# Fitting a nanobody to a helix-turn-helix protein

The target is a helix-turn-helix protein from Hyphomicrobiales, possibly one domain of a larger chain.

Target sequence: MAGVNVVLGAQLKAARALAGWSQGDLAERSGVGRSTIRNFEAGQSTPQLANLQTLQRTLEAAGVEFTNGDAPGVRYLGPPRDTTA

Starting nanobody: QVQLQESGGGLVQAGGSLRLSCKASGIPFSLYLVTWYRQAPGKERELVALIAKDGNAQTVDSVKGRFTISRDNVQNTVYLEMNNLKPEDTAVYYCNAGNDNRLLSYWGQGTQVTVSS

Computed backbone of the complex, before any changes:
Amino acid sequence: MAGVNVVLGAQLKAARALAGWSQGDLAERSGVGRSTIRNFEAGQSTPQLANLQTLQRTLEAAGVEFTNGDAPGVRYLGPPRDTTA
Amino acid sequence: QVQLQESGGGLVQAGGSLRLSCKASGIPFSLYLVTWYRQAPGKERELVALIAKDGNAQTVDSVKGRFTISRDNVQNTVYLEMNNLKPEDTAVYYCNAGNDNRLLSYWGQGTQVTVSS
């Protein structure tokens, strides 16, 4: 399960805000249950790792990047672009 | 100040076992999500195991059945028990403690695990 960077509910909540989505929107787009999302964001539970990966991929497709360097974070990169150096 | 200190790494033959420890000061681990990551040379850091505040423990598929994560709140320490080690488990192992109410986590300095064939 390489590459899972979203492990905190605060990261997911921030990512949804950047995407402009409700918890219900994220549930519909990801296929992960709304109660799973709600409980994760509230700090009540940690989803199974497969669900965390699915949530991460769904938000990455919307232009969000999850970071886990010195501090956990999220940022909005915008829609994917073809950028040539 | 918050400090996480990993220990228990070393050199071991394939099939062997190690127990890593991550001891915290400045925070009570009982209130944090604690995660073990590893990073092999030339690879990105990858999640290996986590233990949630409620004690729910999960491991990635590649180590399932071989690694066990646990927490001792009295000693403020999280453990990674690694059994049946393989050369592909060779990496620096890092402990991370995350706070659900903030975009904030703490990292240890890492402990080297080397598995020889």

Numbering runs sequentially along each chain, not by an antibody scheme. The site spans three target regions: the N-terminal stretch through Q11, the segment from F40 to L49, and the loop from N68 to P72. Every structure and outcome here is a computed prediction, with no measured affinity behind it.

Each candidate makes two replacements in the incumbent, the best design so far, and is compared with it. Replacements always belong to the binder.

## CDR3 and its surroundings

Binder N99 only grazes target L8, while binder L103 rests against target A10 and Q11. What do N99->G and L103->F do? The candidate ranks worse. F103 reaches target A14 as well, but binder S105 leaves target P72. Glycine may loosen the loop, or the ring may shift it.

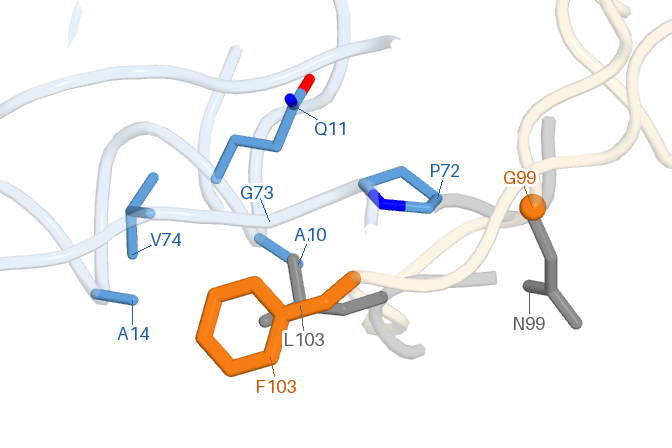
N99->G and L103->F near target A10, Q11, A14 and P72, with old side chains gray, new ones orange and target residues blue. These views use one predicted model apiece and draw its polar contacts as dashes; the text counts only contacts that most of the models share.

How about D100->Q and N101->T, where D100 lies against target G43 and N101 has no steady partner? Predicted affinity increases, and this becomes the incumbent. Q100 forms backbone-to-backbone hydrogen bonds with target G9 and A10, and also bonds to target T46, as does binder N56. T101 merely brushes the surface. A longer, neutral side chain at 100 plausibly helps seat the loop, though the two replacements share the credit.

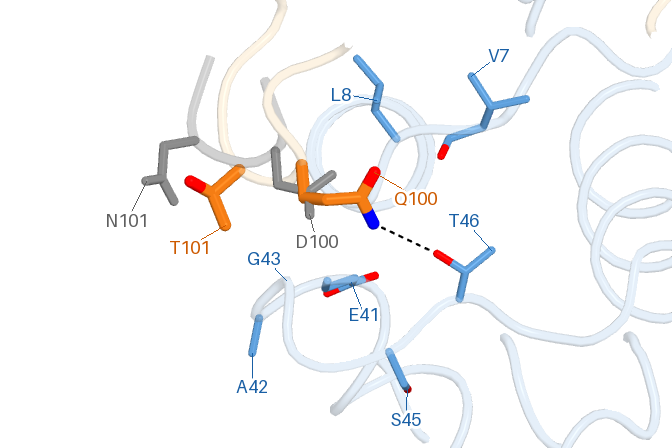
D100->Q and N101->T near target V7, L8, E41 to G43, S45 and T46.

In CDR2, Q58 hydrogen-bonds to the backbone of target P47 and L49 and packs against Q48 and L49, which binder T59 only skims. What follows from Q58->K and T59->I? This pair ranks worse. K58 keeps only the L49 packing. The framework gains contacts with target M1 and A2, but both recent bonds to T46 disappear, along with binder L33's contact with target V7. Glutamine's amide can both donate and accept hydrogen bonds, which probably suits this exposed backbone better than lysine's donor-only tip.

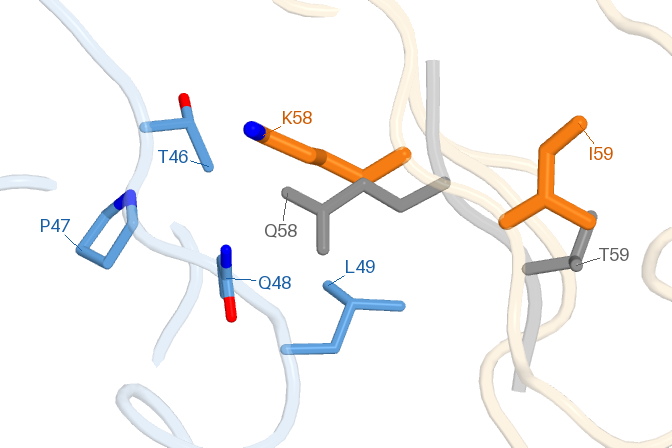
Q58->K and T59->I beside target T46 to L49.

Do V34->T and N99->K matter, given that V34 in CDR1 has no stable target contact and N99 hardly meets target L8? They raise predicted affinity, and both are carried forward. Neither gains a contact, although binder L33 now also packs against target T46. The contacts explain little, so the effect may run through loop shape.

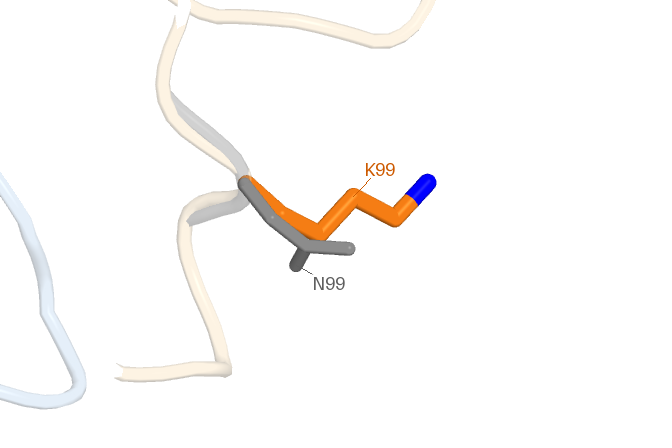
N99->K, with no target residue near enough to draw.

## CDR2 and CDR3 around target T46

Binder A52 sits lightly on target T46, and binder L104 grazes target L8 and P72. Where do A52->E and L104->F lead? Predicted affinity decreases. E52 packs and hydrogen-bonds with T46, and binder L47 gains target V4, but binder L33 loses T46 and F104 adds nothing. Partly burying a carboxylate may cost more than its bonds repay.

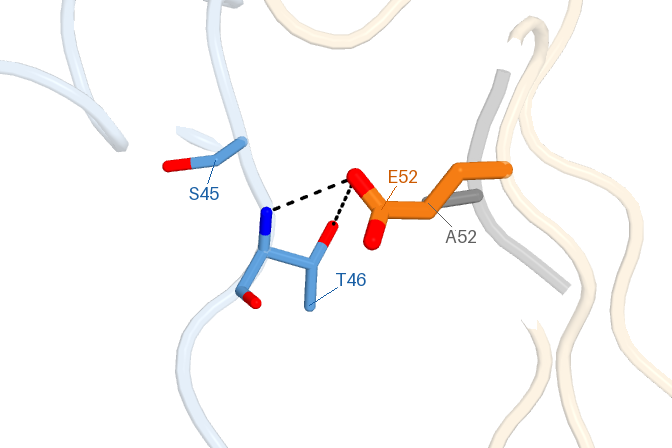
A52->E beside target S45 and T46.

What of K99->Y and L104->M, two residues that only brush target L8 and, for L104, P72? The ranking is about level, so the incumbent stays. Both contacts remain faint, and binder W107 gains packing on target N68. These peripheral positions seem to tolerate quite different side chains.

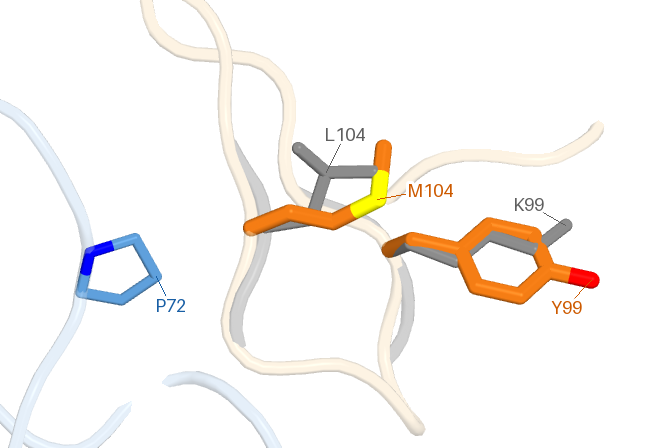
K99->Y and L104->M, with target P72.

Binder K53 bonds to the backbone of target G43, and binder Q100 to target G9, A10 and T46. How do K53->Y and Q100->M fare? They rank worse. Y53 bonds and packs with target G43 and Q44. M100 keeps the backbone bonds and packs against target L8, F40 and G43, but drops the T46 bond. Either replacement could be responsible, and the added packing does not rescue the pair.

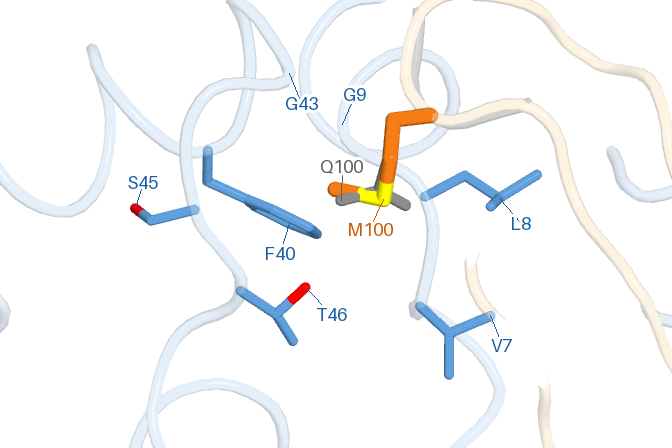
Q100->M among target V7 to G9, F40, G43, S45 and T46.

What happens with A52->V, at its light contact with target T46, and S105->F, where serine rests on target P72? Predicted affinity falls sharply. V52 packs against T46, displacing or replacing binder L33 there, and F105 spreads across target V7, L8, N68 and P72. A ring wedged between two target segments may strain the fit, though the branched valine could also be at fault.

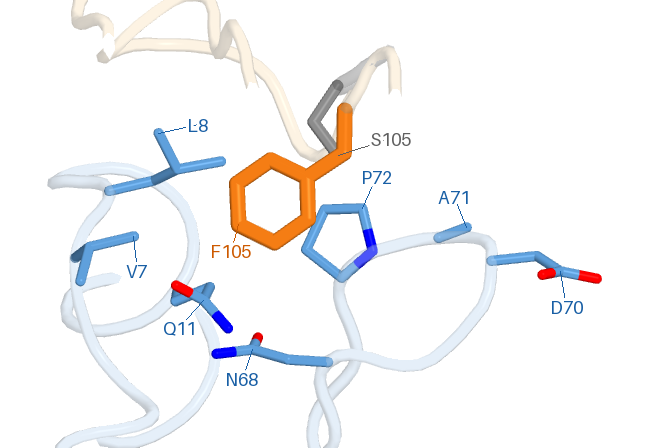
S105->F among target V7, L8, Q11, N68 and D70 to P72.

Binder L33 lies against target V7 and T46, and Q100 still holds target G9, A10 and T46. What is the effect of L33->Y with Q100->V? The candidate ranks far worse. Y33 finds no new partner, and V100 keeps the backbone bonds while trading the T46 bond for packing on target F40 and G43. Binder K53 loses its bond to G43, and binder W107 leaves target D70. Such scattered losses suggest a disturbed seating, perhaps from tyrosine's bulk.

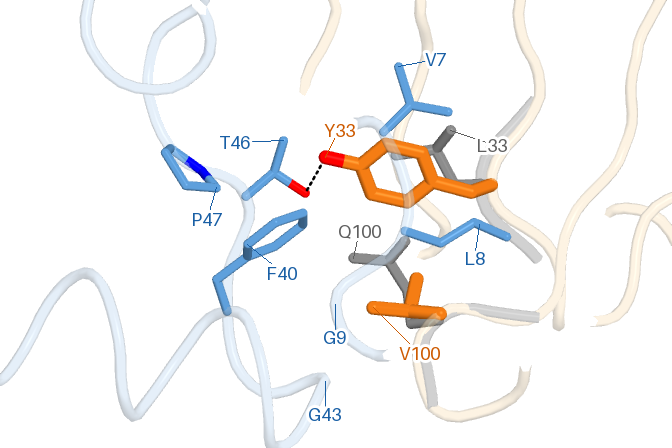
L33->Y and Q100->V near target V7 to G9, F40, G43, T46 and P47.

## Loop residues facing target A10 and A42 to T46

Binder N56 by now only skims target T46, and binder R102 skims target L8 and A10. What comes of N56->P and R102->P? Predicted affinity goes down. Neither proline makes steady contact. Despite some new packing elsewhere, hydrogen bonds vanish from binder Y37 to target N68, binder K53 to target G43, and binder Q100 to target G9. Proline restricts the backbone and lacks an amide hydrogen, so it probably reshapes the loops.

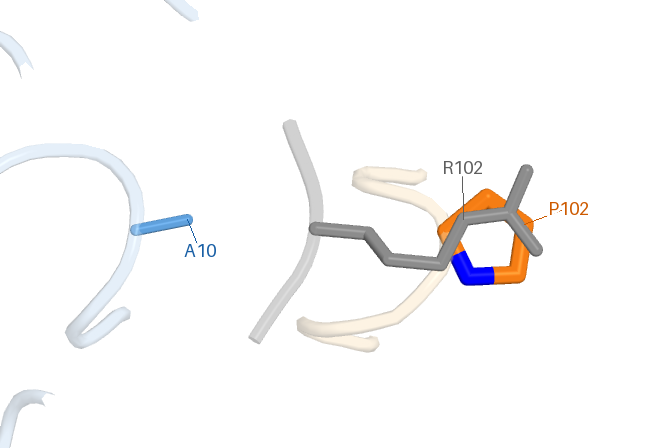
R102->P beside target A10.

And Q100->T with T101->R, where Q100 bonds to target G9, A10 and T46, and T101 now rests on target A42? Predicted affinity is essentially unchanged, and neither is kept. T100 retains the backbone bonds without the T46 bond, while R101 covers target A42 and G43. The T46 bond therefore looks dispensable, unless arginine compensates for it.

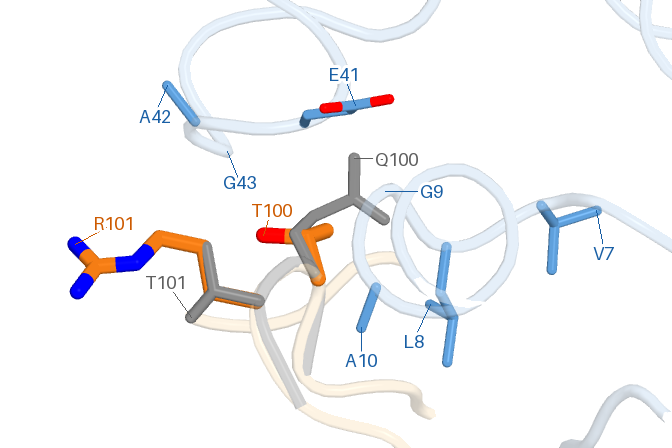
Q100->T and T101->R near target V7 to A10 and E41 to G43.

Binder A52 and D54 make only glancing contact with target T46 and Q44, respectively. How does the design respond to A52->H and D54->N? It ranks better, giving a new incumbent. H52 bonds to the backbone of target G43 and S45 and packs along Q44 to T46, while N54 bonds to the backbone of Q44. Binder V60 gains target M1, while binder K53's bond to G43 and binder L33's contact with T46 lapse. Histidine and asparagine can donate hydrogen bonds to backbone carbonyls, as carboxylates cannot, which likely suits this loop. Neither is tested alone.

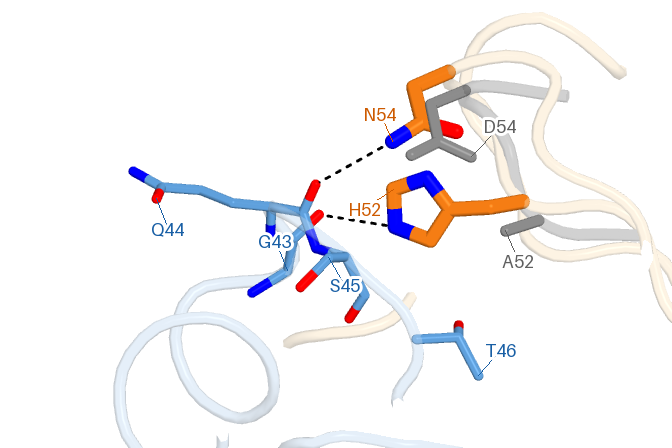
A52->H and D54->N along target G43 to T46.

## The center of the interface

What about L33->R and L50->P, two leucines that pack against target V7 and T46, respectively? This candidate ranks far worse. The prediction yields no reliable binding arrangement, so new contacts cannot be read. A charge against valine and a proline in a β-strand are both plausible causes.

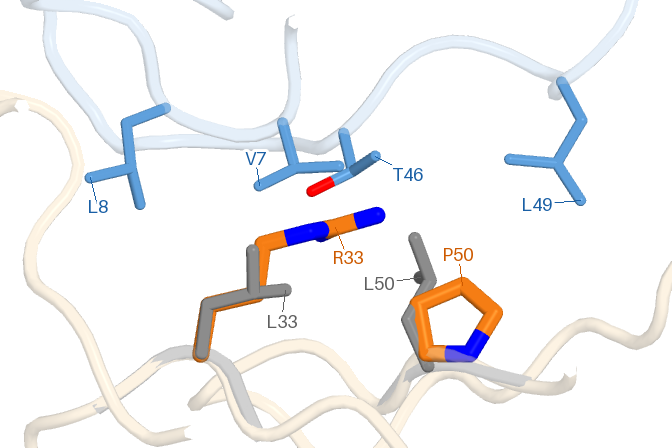
L33->R and L50->P, overlaid on the incumbent's pose, with target V7, L8, T46 and L49.

Binder K53 now scarcely reaches target G43, and Q100 packs against target L8 and G43 besides bonding to G9, A10 and T46. What do K53->F and Q100->M bring? The result is roughly a tie, and the incumbent remains. F53 stays peripheral, and binder H52 loses its packing on T46. M100 again keeps the backbone bonds, gives up T46 and gains target F40. Methionine thus seems acceptable here, which casts some suspicion on the earlier Y53, although the background differs.

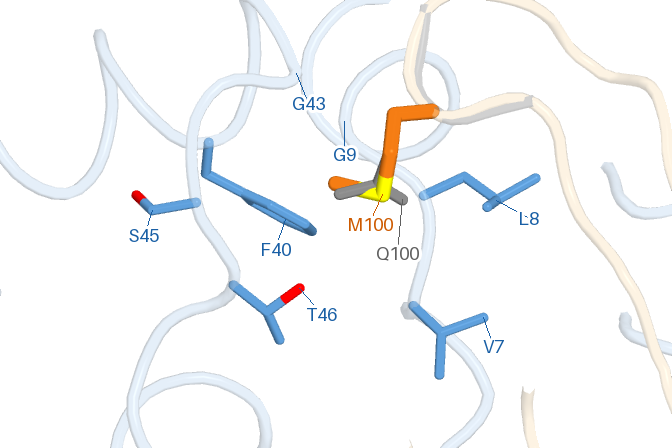
Q100->M among target V7 to G9, F40, G43, S45 and T46.

With binder T59 just touching target L49, and Q100 holding those same partners, how do T59->K and Q100->I compare? Predicted affinity decreases. K59 gains nothing, and I100 keeps only its packing on target G43. Binder H52 loses its bond to target S45, and binder T101 leaves target A42. Losing the G9 and A10 backbone bonds is a likely cost. Branching alone cannot explain that loss, since valine and threonine keep them.

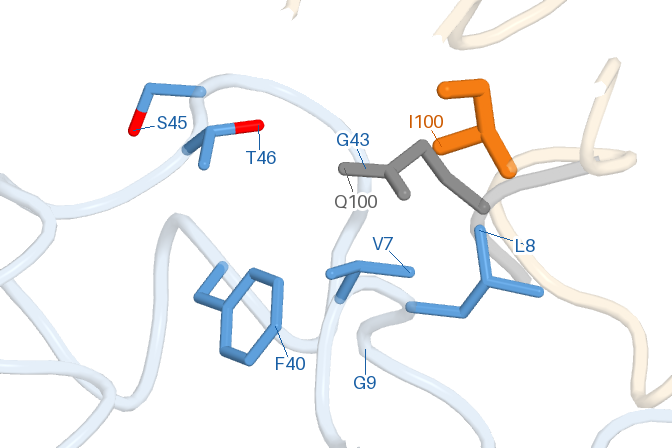
Q100->I among target V7 to G9, F40, G43, S45 and T46.

Binder L50 and Q100 both meet target T46, one by packing and one by a hydrogen bond. What do L50->F and Q100->F make of this? They rank much worse. F50 extends to target L49 and L52. F100 keeps the backbone bonds and G43 but loses target L8 and T46, and binder H52 again loses its bond to target S45. Two rings may overcrowd this region.

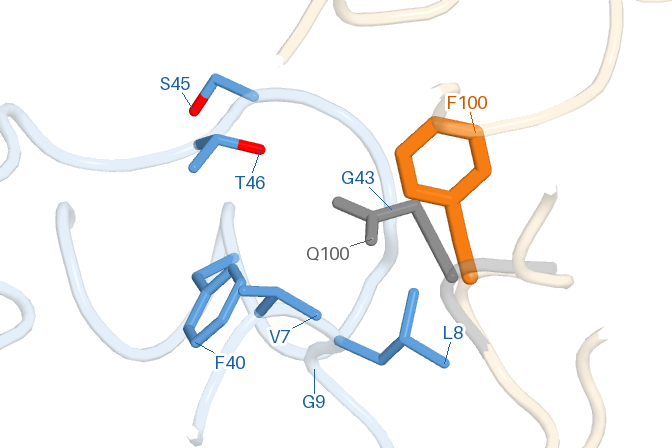
Q100->F among target V7 to G9, F40, G43, S45 and T46.

## What the target asks of a binder

The best design carries V34->T, A52->H, D54->N, N99->K, D100->Q and N101->T. It ranks far better than the start, and its interface is predicted with confidence.

Its sequence: QVQLQESGGGLVQAGGSLRLSCKASGIPFSLYLTTWYRQAPGKERELVALIHKNGNAQTVDSVKGRFTISRDNVQNTVYLEMNNLKPEDTAVYYCNAGKQTRLLSYWGQGTQVTVSS

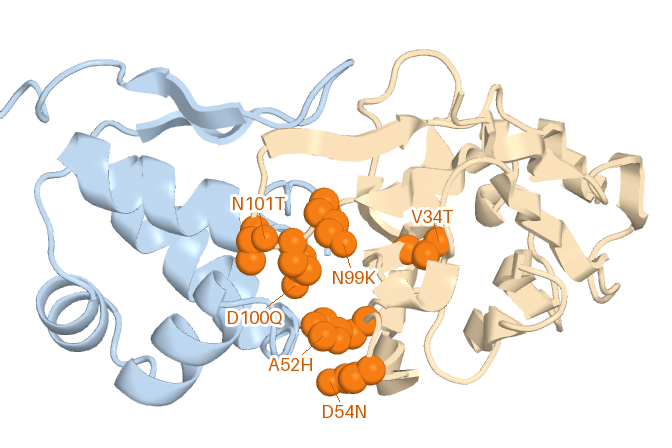
The whole complex, with the target pale blue, the binder pale orange and side chains that differ from the start as orange spheres.

The predictions favor neutral hydrogen-bonding side chains along the exposed backbone of target G43 to L49, supplied by binder H52, N54 and Q58. They also favor a CDR3 whose backbone pairs with target G9 and A10 at binder position 100. Glutamine serves there, and methionine and threonine appear tolerable in some pairings.

Modest side chains provide the surrounding packing: binder L33 on target V7, L50 on T46, L47 on L49, L103 on A10 and Q11, and S105 on P72. Framework Y37 and W107 hold the loop at target N68. Binder T34 and K99 come with a predicted gain that contacts do not explain.

Because every replacement comes paired, the cautions are inferences. The predictions disfavor aromatic rings at binder 33, 50, 103 and 105, glutamate or valine at 52, lysine at 58, and prolines at 50, 56 and 102. On this target, extra contact alone often fails to raise predicted affinity.